Nanobody designs against a Pseudomonadaceae phage tail assembly protein

The target is a phage tail assembly protein from Pseudomonadaceae, or possibly one domain of it. Its site is a helical surface mixing acidic, basic and nonpolar side chains.

Target sequence: MAEPLSFTLKFPFKNAAGDTISKLPIKRLKRKDISAAQTHTKDEAAMEDILVAKLLGITIEDLVEFDIADSKLATEVLREMANGGDLAAVLGRGAVAGAEAAAV

Starting nanobody: QVQLVESGGGLVQAGGSLRLSCGASGTILSEYSVGWYRQASGKQRELVASILISGILNYADSVKGRFTISRDNAKNTVYLQMNSLKPEDTAVYYCKALNRFSPDGEEYWGQGTQVTVSS

All structures and effects on binding here are computed predictions, not measurements. Numbering runs sequentially along each chain, without an antibody scheme. Changes are always in the nanobody, and each design is made from and compared with the parent sequence, the best so far.

Design 1 makes I53->H, S54->Y, L57->T and N58->T in CDR2. I53 and S54 hydrogen-bond to target E48 and lie against the helix carrying R79; L57 and N58 hydrogen-bond to target Q38. Predicted affinity decreases sharply, and no reliable pose emerges. Tyrosine may be too large for the serine's space, though any of the changes could contribute.

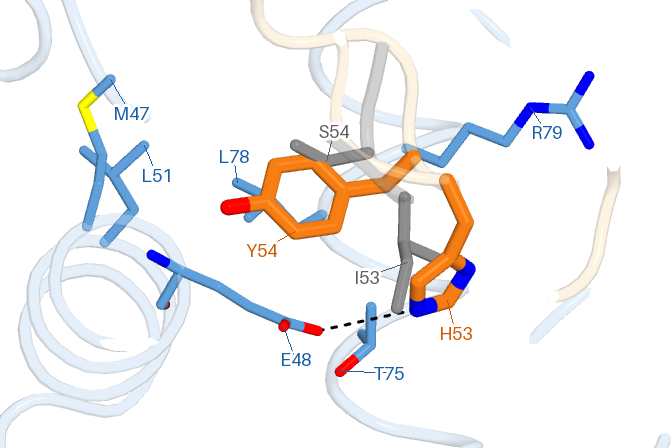
S54->Y and I53->H near target E48, T75, L78 and R79, with old side chains gray, new ones orange and target residues blue. In every panel, a dashed line is a polar contact in that particular model; the description keeps to bonds found in a majority of the models.

Design 2 combines S30->D, S50->G, L52->A and F101->L. The S30 backbone bonds to target R79, S50 grazes E44, L52 rests on E44, M47 and E48, and F101 covers I68, S71, K72 and T75. The result is a large predicted loss, with placement uncertain. Shrinking two hydrophobic side chains plausibly removes too much packing.

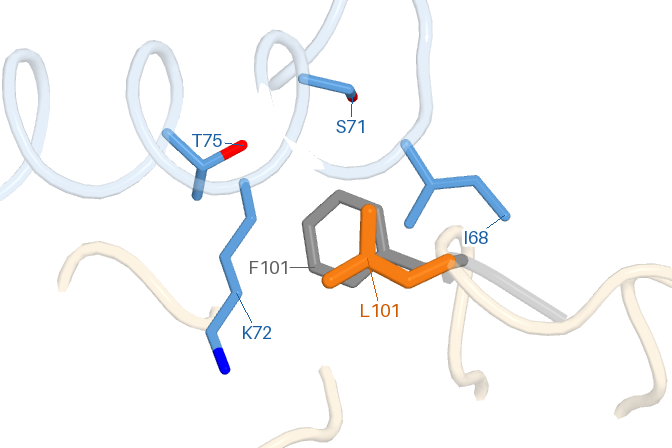
F101->L beside target I68, S71, K72 and T75.

Design 3 tries S50->D, L52->I, N58->M and L98->F. S50 and L52 sit by target E44, N58 meets Q38 and M47, and L98 brushes A45. This is expected to be a much weaker binder, with no dependable pose. Isoleucine's branching may fit poorly, and methionine lacks the amide that bonds to Q38.

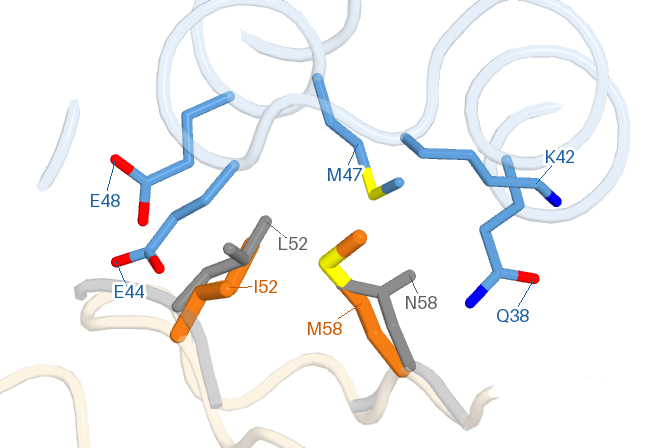
L52->I and N58->M with target Q38, E44, M47 and E48.

Design 4 carries S50->P, L52->I, I53->M and S54->Y, along the CDR2 stretch facing target E44, E48, T75 and R79. Predicted affinity falls steeply, and the complex is not confidently modelled. Proline could distort the strand, and tyrosine could crowd the helices.

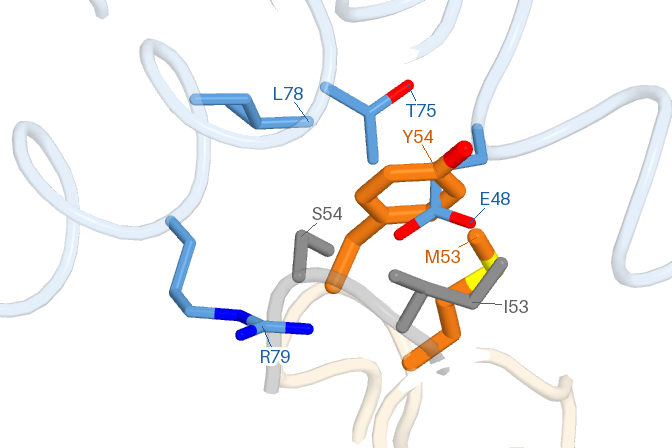
S54->Y and I53->M overlaid on the parent pose, with target E48, T75, L78 and R79.

Design 5 pairs L52->A with I53->L. L52 lies on target E44, M47 and E48, and I53 on T75. A predicted loss follows, less severe than the earlier ones but also without a trustworthy pose. Both positions stay nonpolar, suggesting that size or shape matters too.

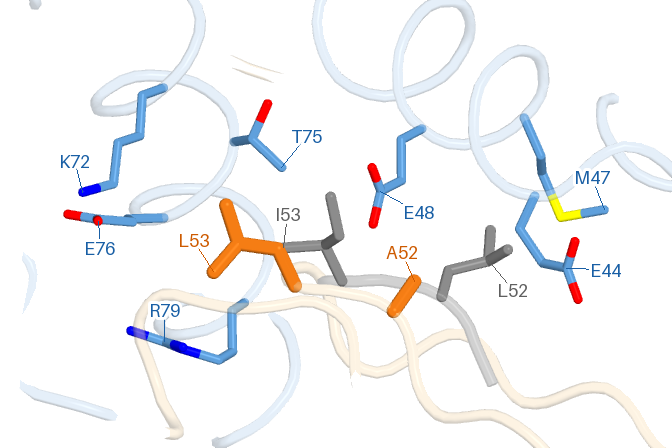
I53->L and L52->A among target E44, M47, E48 and T75.

Design 6 makes L57->T and R100->K. The L57 backbone bonds to target Q38, while R100 in CDR3 forms salt bridges with E48 and D49, packs against A45 and E48, and hydrogen-bonds to T75. Predicted affinity is essentially unchanged, and the parent sequence stays. T57 keeps the backbone bond and K100 keeps only the salt bridges, so positive charge may be what counts at 100. Framework R71 also no longer sits near the like-charged target R79.

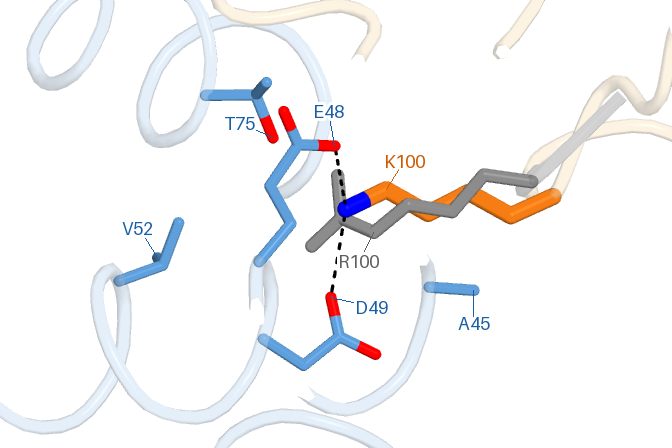
R100->K with target A45, E48, D49 and T75.

Design 7 introduces S54->W and I56->M. S54 bonds to target E48 through both backbone and hydroxyl, and both residues touch L78. The predicted loss is large and the pose unresolved. Tryptophan removes the hydroxyl and adds bulk in what looks like a tight space.

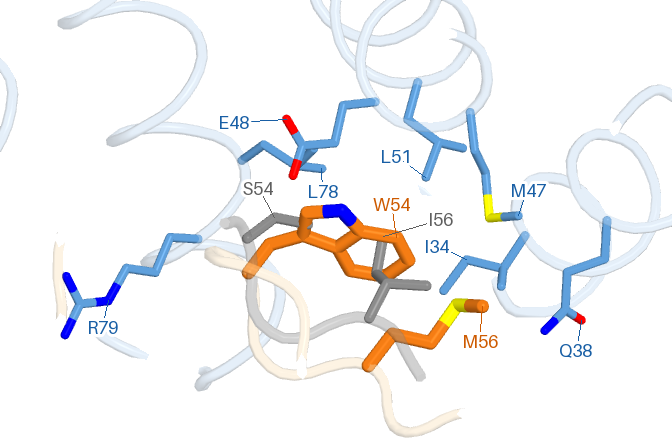
S54->W and I56->M near target M47, E48, L78 and R79.

Design 8 joins G55->D to R100->K. G55 has no steady contact, and R100 pairs with target E48 and D49. Predicted affinity increases greatly, and this becomes the parent sequence. D55 packs against target R79, forms a salt bridge with it and hydrogen-bonds to N83. K100 keeps the salt bridges and touches A45, while L52 loses contact with M47. Since lysine appeared in the neutral design 6, the acid beside R79 is the likelier cause, though it is not tested alone.

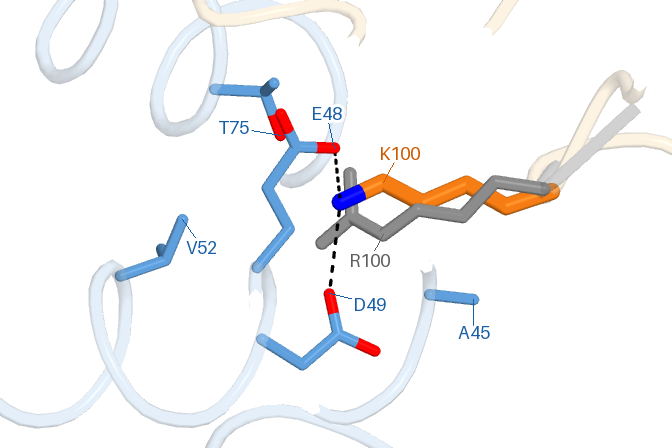
R100->K beside target A45, E48, D49 and T75.

Design 9 makes S54->Q and L57->N, where the old residues bond to target E48 and Q38 respectively. It is expected to bind far more weakly and has no settled pose. Glutamine is polar, but may be too long to reproduce serine's bond.

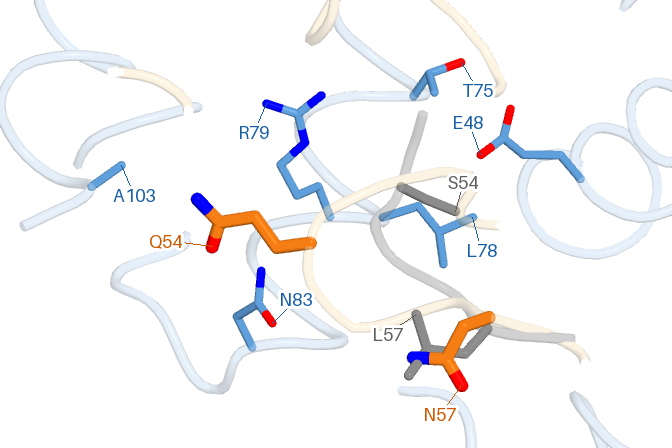
S54->Q and L57->N superimposed on the parent pose, near target E48, L78, R79 and N83.

Design 10 tests I53->R and I56->V, whose isoleucines lean on target T75 and L78 respectively. Predicted affinity drops heavily, leaving the placement unclear. Arginine brings positive charge near target R79, and valine may fall short of L78.

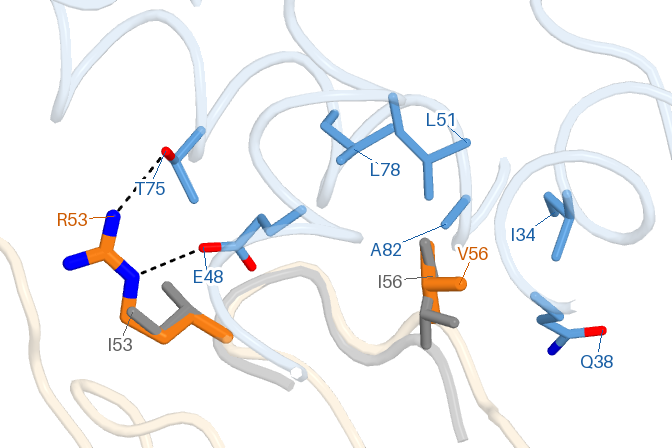
I56->V and I53->R with target E48, L51, T75 and L78.

Design 11 has S54->T and L57->R. S54 nestles among target E48, L78 and R79, and the L57 backbone meets Q38. A large predicted loss results, with no reliable pose. Threonine keeps a hydroxyl, so its extra methyl may crowd the site, unless R57 is responsible.

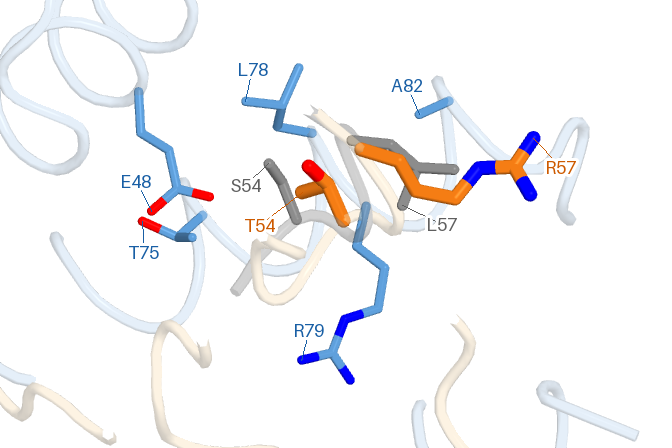
S54->T and L57->R laid over the parent pose, with target E48, T75, L78 and R79.

Design 12 combines S50->D and L98->H. S50 only skims target E44, and L98 has no steady partner. There is a predicted gain, and both changes enter the parent sequence. H98 hydrogen-bonds to E44, and nanobody S33 now packs against that glutamate. D50 remains marginal and shares E44's charge, so the histidine bond is the more plausible explanation.

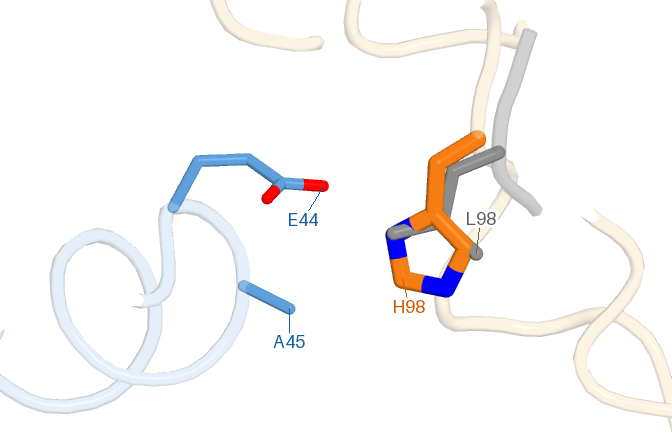
L98->H next to target E44 and A45.

Design 13 makes L52->Y and K96->E. L52 rests against target E44 and E48, and K96 forms a salt bridge with E44. Predicted affinity decreases greatly, with no credible pose. The charge reversal probably repels E44, and tyrosine may not fit leucine's place.

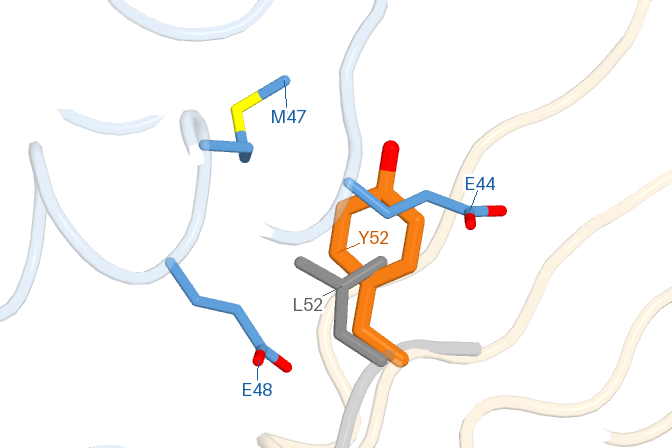
L52->Y with target E44, M47 and E48.

Design 14 brings together S33->G, I53->R, D55->L and L57->I. S33 touches target E44, I53 meets E48 and T75, D55 engages R79 and N83, and L57 grazes Q38. A much weaker binder is predicted, its position uncertain. Removing an acid and adding a base near R79 likely spoils the charge match.

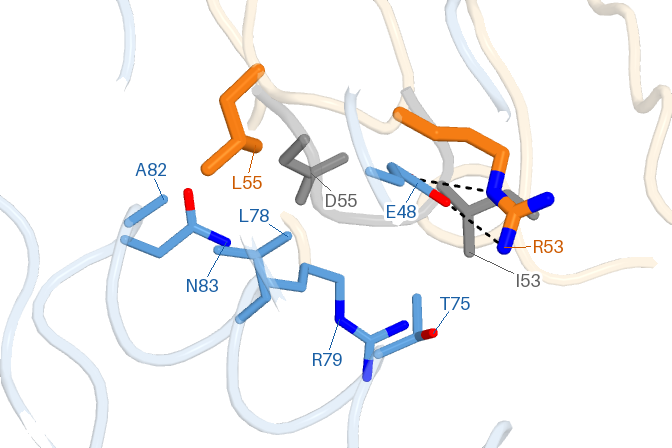
I53->R and D55->L near target E48, T75, R79 and N83.

Design 15 makes D50->G, L52->V, S54->A and D55->N, along the loop that runs from target E44 past E48 to R79 and N83. The predicted loss is severe, and no pose is well supported. Alanine is small but cannot replace the hydroxyl bond to E48; reduced packing and lost charge may add to this.

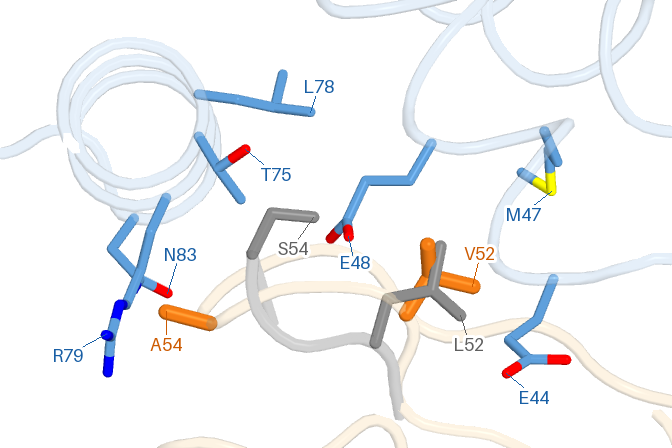
S54->A and L52->V placed on the parent pose, with target E44, M47, E48 and R79.

Design 16 tries S33->F, D50->T, D55->N and N58->R. S33 and D50 border target E44, D55 contacts R79 and N83, and N58 meets Q38 and M47. Predicted affinity falls sharply. Yet new contacts form: F33 covers target E44, A45 and E48, T50 bonds to E44, and R58 bonds to the backbone of Q38, T41 and K42. Meanwhile N55 only brushes its partners, H98 loses its E44 bond, and nanobody R71 again approaches target R79. These costs apparently outweigh the additions.

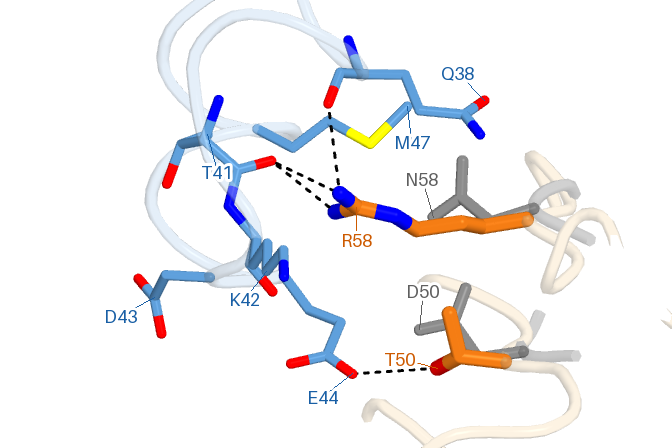
N58->R and D50->T with target Q38, T41, K42 and E44.

Design 17 makes Y32->L, L57->T, N99->D and E106->R. L57 lightly touches target Q38, and the others have no steady contact. Predicted affinity increases, and all four changes are kept. The new residues engage the target no more than the old, although S33 gains a hydrogen bond to target E44 and N58 leaves M47. The contacts do not clearly explain the gain; an indirect effect on loop shape is possible.

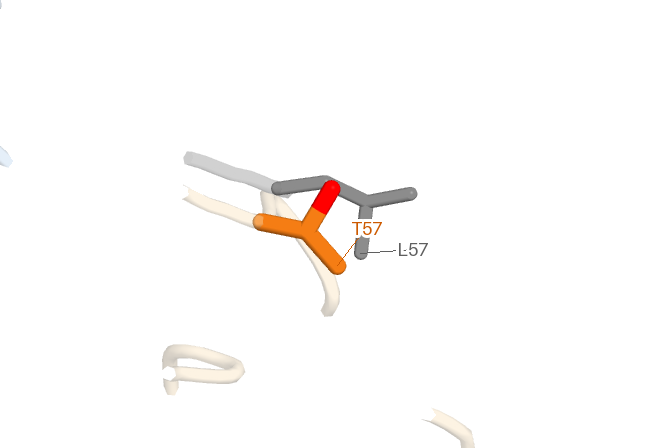
L57->T, with no target residue close enough to be drawn.

Design 17 is the best overall, with a confidently modelled interface and a large predicted gain over the start. It carries Y32->L, S50->D, G55->D, L57->T, L98->H, N99->D, R100->K and E106->R.

Final nanobody: QVQLVESGGGLVQAGGSLRLSCGASGTILSELSVGWYRQASGKQRELVADILISDITNYADSVKGRFTISRDNAKNTVYLQMNSLKPEDTAVYYCKAHDKFSPDGREYWGQGTQVTVSS

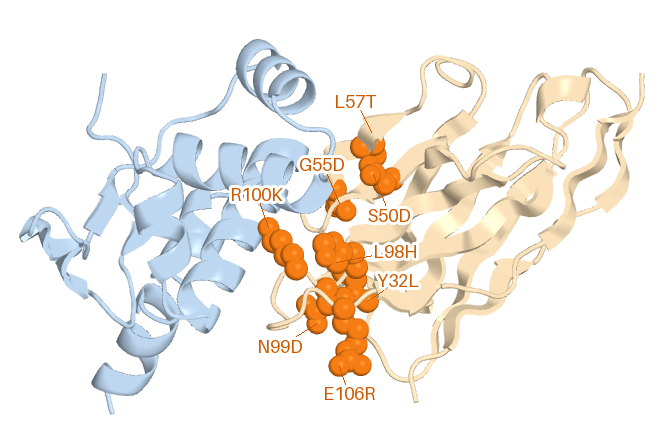
The final complex, target pale blue and nanobody pale orange, with side chains that differ from the start as orange spheres.

The predictions favor a binder that preserves the CDR2 core: leucine at 52 against target E44 and E48, isoleucine at 53 on T75, serine at 54 bonded to E48, and isoleucine at 56 on L78. Around it they favor an acid at 55 by target R79 and N83, a positive side chain at 100 for E48 and D49, and hydrogen-bonding groups at 33 and 98 for E44. N58 on target Q38 and the F101 ring on I68, S71 and K72 complete the interface, while position 57 accepts threonine.

They disfavor reshaping positions 52 to 54, removing the acid at 55, adding positive charge near target R79, and reversing the charge of K96. Because every design carries several changes, these preferences are inferences from combinations.